Side-chain replacements in a minibinder against a Rieske domain-containing protein

The target is a Rieske domain-containing protein from Silvanigrellales, or possibly one domain of it: MALYKVCLLNELSSEKAIKFHVDGLDILFVKSLQSKQVYAFDNNCNHADKPLEKGKWNSETSEITCPFHKAVFCIAEGGAVKAPPACVPLTVYETEIRTEADGSFVYVNL

The starting binder has 67 residues: SELERLVREAREIVAQQPESPLVAQMRRQIEDYREARRTGDDEGLRSVQRKLRNLIEQNEWWQRQQQ

The two are predicted to dock like this:
């Protein structure tokens, strides 16, 4: 496992997930309203095998809805499936926020 | 290497568990591995390694639900 520097914290939104490419993976990042932490998860719906980046983020429930077949995953619950047709949880990643001389940065643990 | 181990494991899953919902993605990663090896695409090899690690872990979760 290794930490990767991703972006400044203020580049992220609480209302929409933003894609970054990190060490061979496309990962979606969004600020949590509830915990003040950053969520990170795979940019791939594991039912449709299609990107999630245009999916709807629900900031109150911490759920992402796949734009293709409307599978729903709860990121706060480790990517647990909340609505079909998906049947396997999304991969979620741990993050850290580090305050450095030039700002607060988001790191992802891969 | 870990990559070679993951590719071997994915091939075994594809052959032995065709009903797994993860097989289609594993097949694509095996194809991407072959192409990345052929062209010397180091970023592609890292991508395959990361994606296969996730797929195998997801398949293990799925297998546990079948019991």
């Amino acid at each position: 496992m290794a930490l990767y520097k991703v972006c400044l914290l203020n580049e992220l939104s609480s209302e929409k997930a933003i894609k970054f490419h990190v060490d061979g993976l496309d990962i979606l990042f969004v600020k949590s309203l509830q915990s003040k932490q950053v969520y990170a998860f795979d940019n791939n719906c594991n039912h449709a095998d299609k990107p999630l980046e245009k999916g709807k983020w629900n900031s109150e429930t911490s759920e992402i809805t796949c734009p293709f077949h409307k599978a729903v995953f709860c990121i706060a619950e480790g990517g647990a499936v909340k609505a079909p047709p998906a049947c396997v949880p999304l991969t979620v990643y741990e993050t850290e926020i580090r305050t450095e001389a030039d700002g607060s940065f988001v790191y992802v643990n891969l | 290497s870990e990559l070679e181990r993951l590719v071997r494991e994915a091939r075994e899953i594809v052959a032995q568990q065709p009903e797994s919902p993860l097989v289609a993605q594993m097949r694509r990663q095996i194809e991407d591995y072959r192409e990345a090896r052929r062209t010397g695409d180091d970023e592609g090899l890292r991508s395959v390694q990361r994606k296969l690690r996730n797929l195998i872990e997801q398949n293990e979760w799925w297998q546990r639900q079948q019991q």

The site spans strands and loops of the target. At one end, D23 and G24 lie near Y4, H21, L25 and L110, facing the binder's third helix. That helix continues past target Y93 and T91 to a nonpolar loop stretch, C87, V88 and P89. The binder's second helix faces a polar, acidic part of the target that includes D42, N44, N46 and D49. The structures and binding effects described here, however plausible, are computed rather than measured.

The first design makes the replacement S47G in the binder's third helix, and predicted affinity increases. Serine rests against target G24 and hydrogen-bonds to its backbone, whereas glycine only grazes D23, G24 and L25. Binder E43 takes up a bond to the G24 backbone and moves against D23, despite their like charges. Removing the side chain may let the helix settle better, enough to offset the lost hydrogen bonds from binder Q25 and N54 to target N44 and Y93. This design becomes the running best.

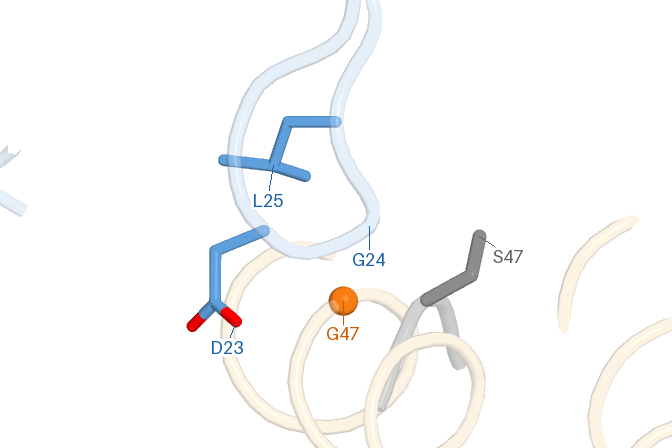
S47G beside target D23, G24 and L25, with the old side chain in gray, the new residue in orange and the target's residues in blue. Each close-up shows one of several predicted models, with close polar atoms joined by dashes; the description keeps to bonds found in a majority of the models.

With R28V, in the second helix, predicted affinity decreases sharply. Arginine lies against target D49 and forms a salt bridge with it, while the short, uncharged valine hardly reaches it. A salt bridge between binder K51 and target D42 also disappears. Lost charge pairing is the likely cost, and R28 stays.

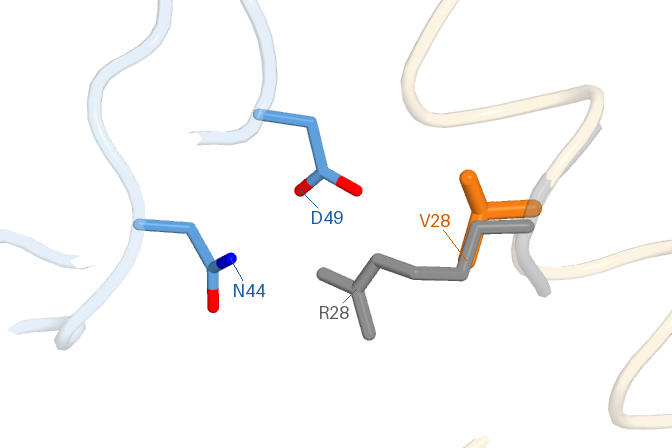
R28V with target N44 and D49.

R50Y, in the third helix, leaves predicted affinity about the same. Tyrosine keeps arginine's hydrogen bond to target Y4 and its contact with L25 and L110, and it hydrogen-bonds to D23 in place of the salt bridge. Binder E43 loses its bond to target G24. A positive charge seems dispensable here, but the running best is unchanged.

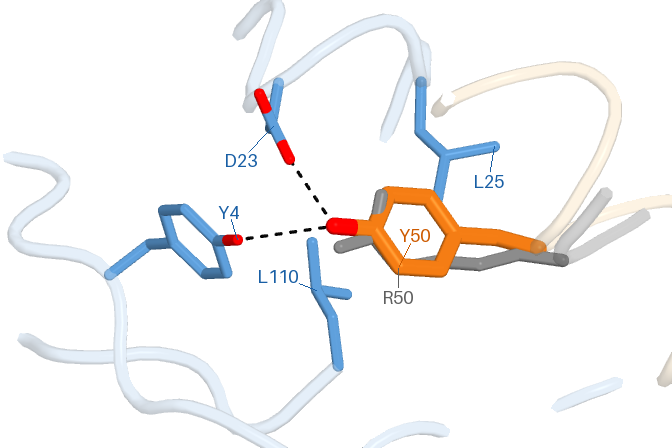
R50Y among target Y4, D23, L25 and L110.

Predicted affinity decreases with Q25K, in the second helix. Glutamine simply leans on target D49, whereas lysine forms salt bridges with D42 and D49 and hydrogen bonds with N46 and the backbone of N44. Meanwhile, binder K51 loses its bridge to target D42, and binder R50 leaves target L25. Those losses, or the cost of stripping water from lysine, may outweigh the new bonds. Q25 is retained.

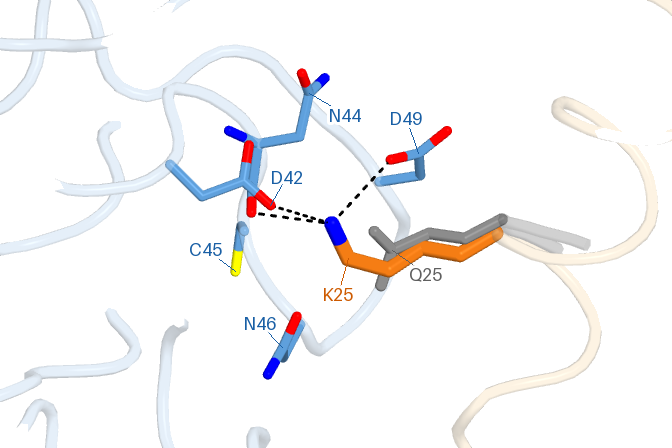
Q25K near target D42, N44, N46 and D49.

The next design carries R50H, and predicted affinity increases. Histidine gives up the bond to target Y4 and the salt bridge with D23, but hydrogen-bonds to D23 and nestles against it, L25 and L110. Binder N54 regains its bond to target Y93, and binder E43 no longer holds its charge close to D23, though it loses its bond to G24. Since tyrosine brings no gain, the smaller ring may be what allows a better fit along the helix. H50 joins G47 in the running best.

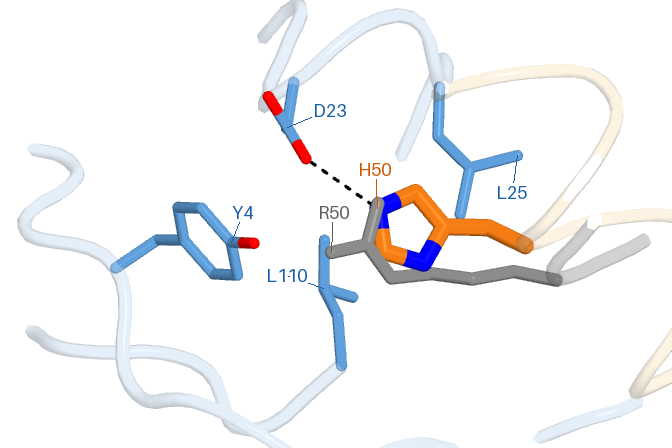
R50H among target Y4, D23, L25 and L110.

W61D, near the end of the third helix, brings a large decrease in predicted affinity. Tryptophan covers target V88 and P89, while aspartate finds no lasting contact. Binder Q25 gains hydrogen bonds to target N44 and N46, but these apparently cannot make up for uncovering the nonpolar patch. The replacement is dropped.

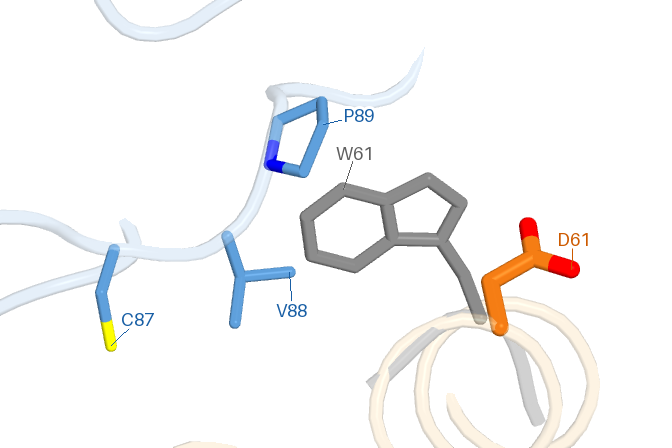
W61D beside target C87, V88 and P89.

With Q29R, in the second helix, predicted affinity increases. Glutamine has no stable partner on the target, but the longer, positive arginine forms a salt bridge with D49, which binder R28 also engages. Binder Q25 gains a bond to the backbone of target N46, while binder K51 loses its bridge to target D42. The added charge pairing probably drives the gain. The running best now carries G47, H50 and R29.

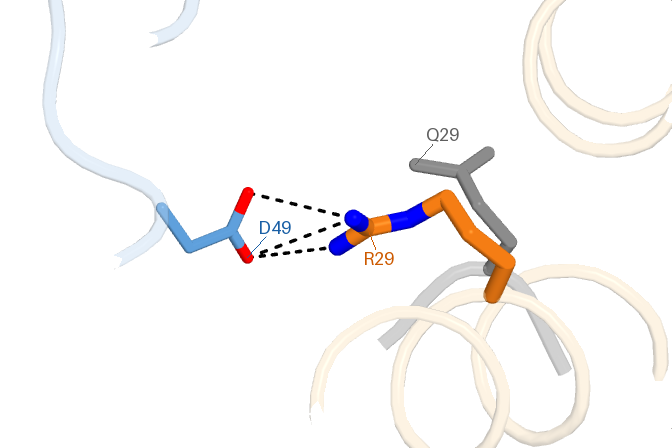
Q29R with target D49.

W62M, toward the end of the third helix, decreases predicted affinity. Both side chains touch target V88, so the contacts do not explain the difference, although a broad, rigid ring may cover valine better than a flexible chain does. W62 stays.

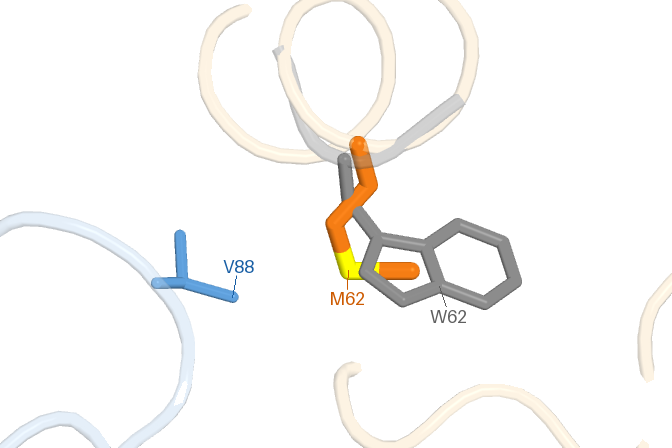
W62M beside target V88.

Predicted affinity also decreases with K51H, in the third helix. Lysine and histidine each lie against target L25, and no change in contacts accounts for the result. The running best keeps K51.

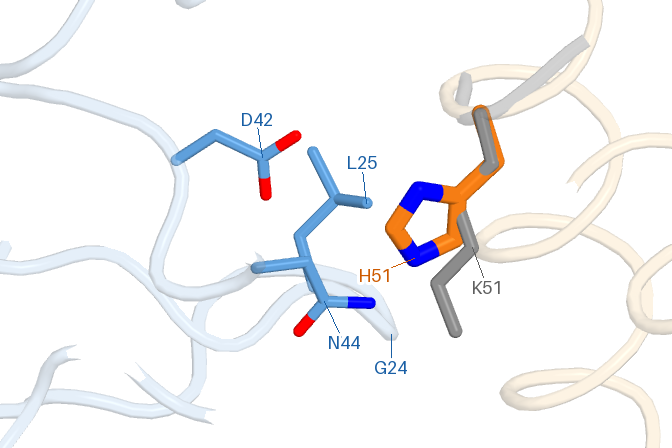
K51H near target G24, L25, D42 and N44.

E43N, early in the third helix, makes little difference to predicted affinity. Glutamate rests on target G24, while asparagine hydrogen-bonds to that residue's backbone and to H21. Neither these bonds nor the removal of a negative charge yields a net benefit, and the replacement is not carried forward.

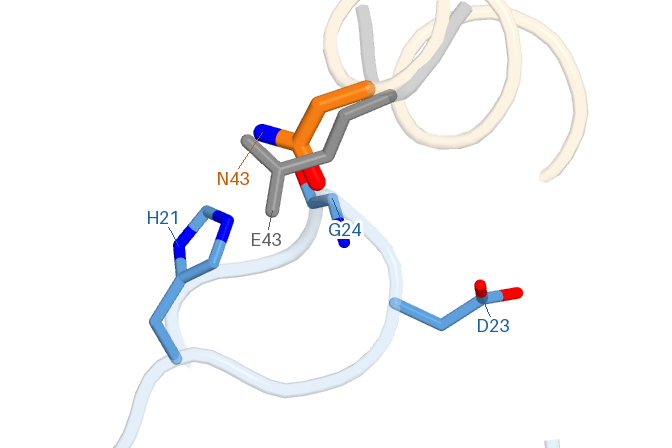
E43N with target H21, D23 and G24.

P21W changes the loop before the second helix, and predicted affinity decreases. Proline sits against target C87. Tryptophan instead lies along target N46 and H47 and bonds to their backbone, while binder W62 picks up contact with C87. Proline's compact fit, or its restraint of the loop, may be worth more than these additions. P21 remains.

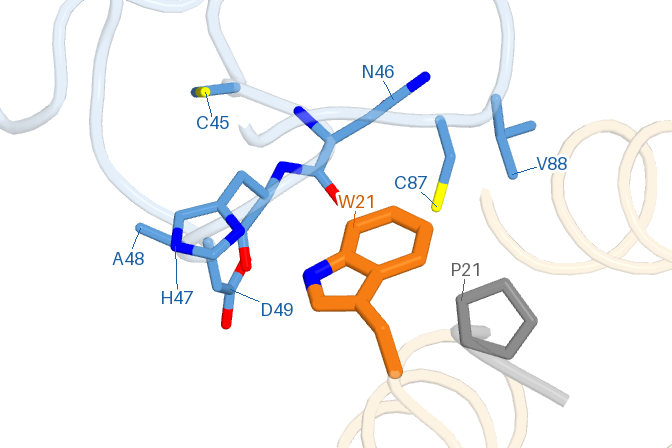
P21W near target N46, H47, C87 and V88.

With R46N, in the third helix, predicted affinity is essentially unchanged. The binder's new asparagine stays against target D23 and trades arginine's salt bridge for a hydrogen bond. A neutral polar partner appears to serve about as well, and the running best keeps R46.

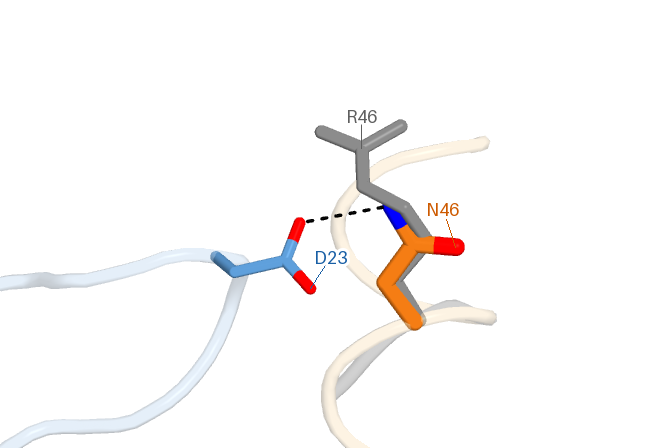
R46N beside target D23.

N54M, midway along the third helix, decreases predicted affinity steeply. Asparagine touches target T91 and hydrogen-bonds to Y93, while methionine touches both without that bond. Binder K51 recovers its bridge to target D42, but binder Q25 loses its bond to target N46. The position seems to suit a small polar side chain, and N54 is kept.

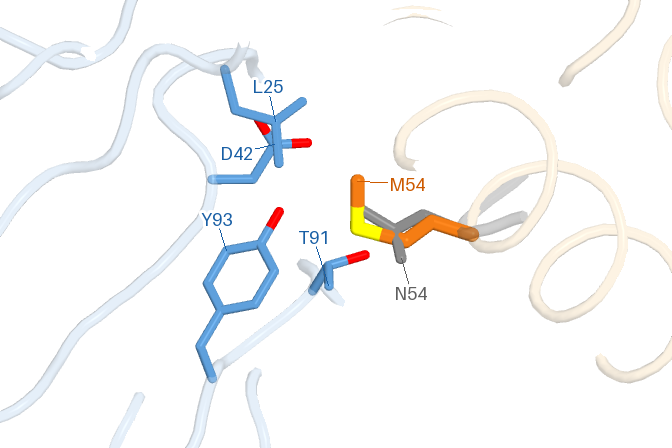
N54M among target L25, D42, T91 and Y93.

Predicted affinity decreases with R29Y, in the second helix. Tyrosine hydrogen-bonds to target N44 but forfeits the salt bridge with D49, and binder Q25 loses its bond to the target N46 backbone. This supports the idea that charge is what makes arginine useful here. R29 stays.

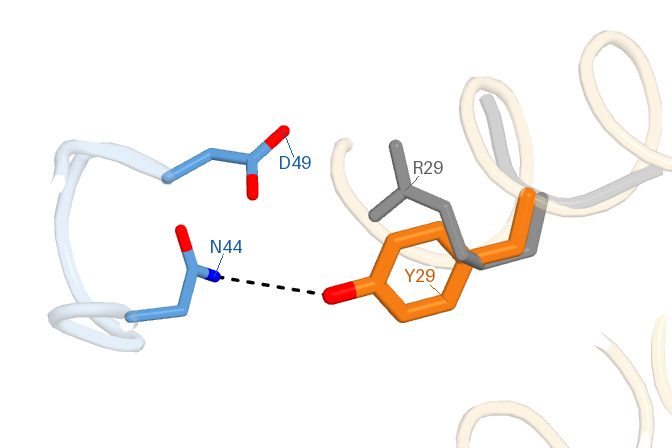
R29Y with target N44 and D49.

The design with N54R shows a large decrease in predicted affinity. Arginine lies against target T91 and Y93 and reaches the backbone of N109, but the hydrogen bond to Y93 is gone. Although binder K51 gains a bond to target N44, binder Q25 lets go of target N46 and D49, and binder W61 leaves target V88. As with methionine, a longer side chain probably sacrifices a well-placed bond and disturbs the wider interface. N54 is again retained.

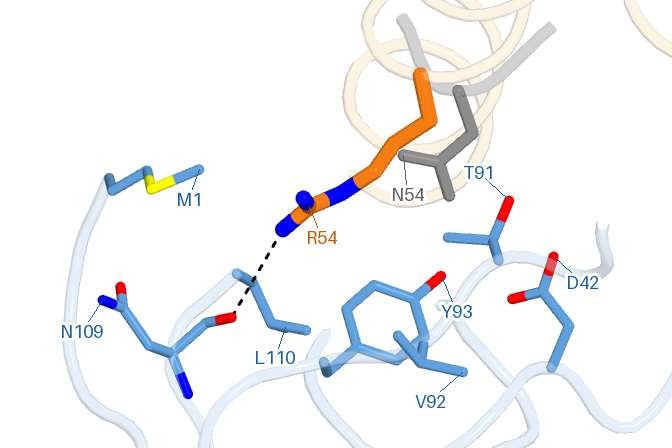
N54R near target D42, T91, Y93 and N109.

With Q58Y, in the third helix, predicted affinity decreases greatly. Glutamine touches target V88 and hydrogen-bonds to the backbone of P89, whereas tyrosine contacts both without the bond. Binder N54 also separates from target T91 and Y93, and binder Q25 from target D49, suggesting that the bulky ring shifts the binder. The running best keeps Q58.

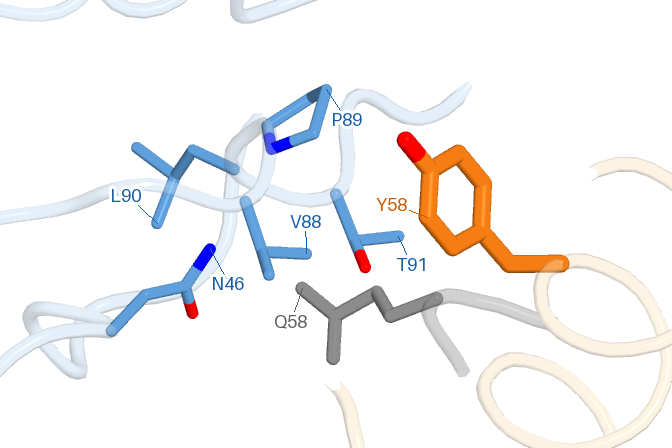
Q58Y beside target V88, P89, L90 and T91.

H50P sharply decreases predicted affinity. Of histidine's contacts with target D23, L25 and L110, proline preserves only L25, and binder E43 comes away from target G24. Proline also lacks the backbone hydrogen that a helix uses for bonding, so it may distort the third helix. H50 stays.

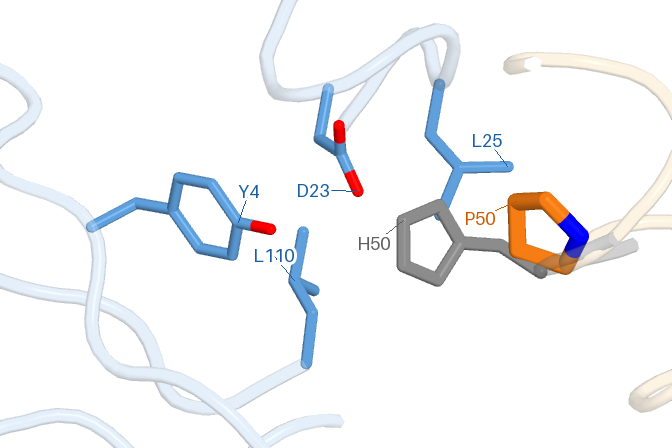
H50P among target Y4, D23, L25 and L110.

Predicted affinity holds roughly steady with R46H. Like asparagine at this position, histidine stays against target D23 and makes a hydrogen bond in place of the salt bridge, again suggesting that the charge is optional. The replacement is not adopted.

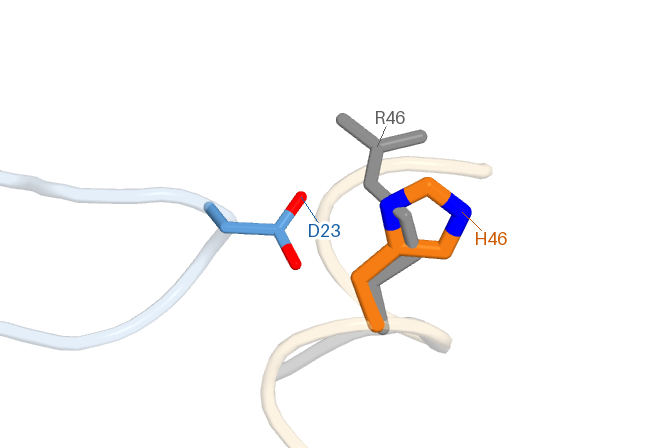
R46H beside target D23.

L22D, at the start of the second helix, causes a large decrease in predicted affinity. Leucine fits against target V88, which aspartate only brushes. Binder P21 loses target C87, and binder Q25 loses target N46 and D49. A charge beside this nonpolar patch probably loosens the neighboring contacts too, and L22 is kept.

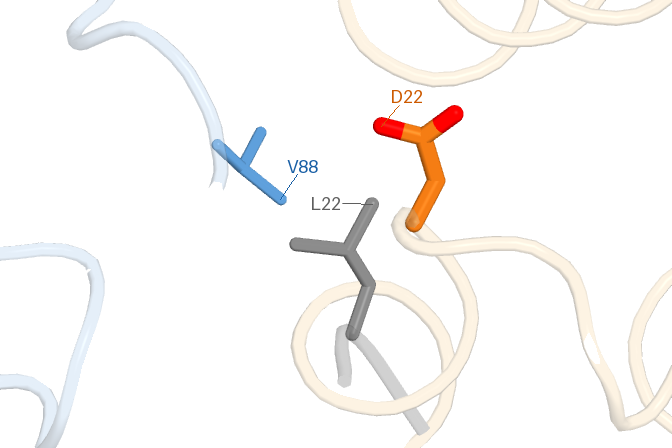
L22D with target V88.

The best design overall combines S47G, R50H and Q29R, and its predicted affinity is far higher than that of the starting binder, with a confidently modelled interface. Its sequence is: SELERLVREAREIVAQQPESPLVAQMRRRIEDYREARRTGDDEGLRGVQHKLRNLIEQNEWWQRQQQ

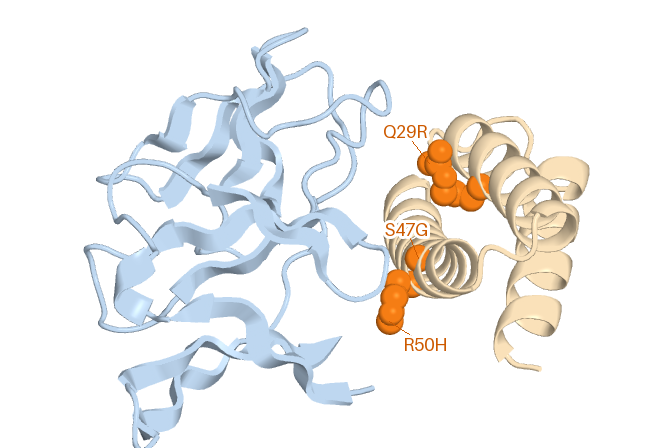
The whole final complex, with the target in pale blue, the binder in pale orange and the side chains that differ from the start as orange spheres.

Against this target, the predictions favor nonpolar cover for C87, V88 and P89, supplied by binder P21, L22, W61 and W62, and positive charge at target D49, supplied by binder R28 and R29. They also favor amide side chains at binder N54 and Q58, which bond to target Y93 and the P89 backbone. Near target D23, G24 and L25, they prefer compact residues, with glycine at binder position 47 and histidine at 50. Binder positions 43 and 46 tolerate the polar alternatives tried, while Q25 and K51 fare better than their replacements.

The predictions argue against aspartate facing the nonpolar loop, larger side chains at binder positions 21, 54 and 58, proline at 50, and removing either arginine beside target D49. Extra local bonds do not reliably raise predicted affinity, so each replacement is best judged together with the contacts it costs elsewhere.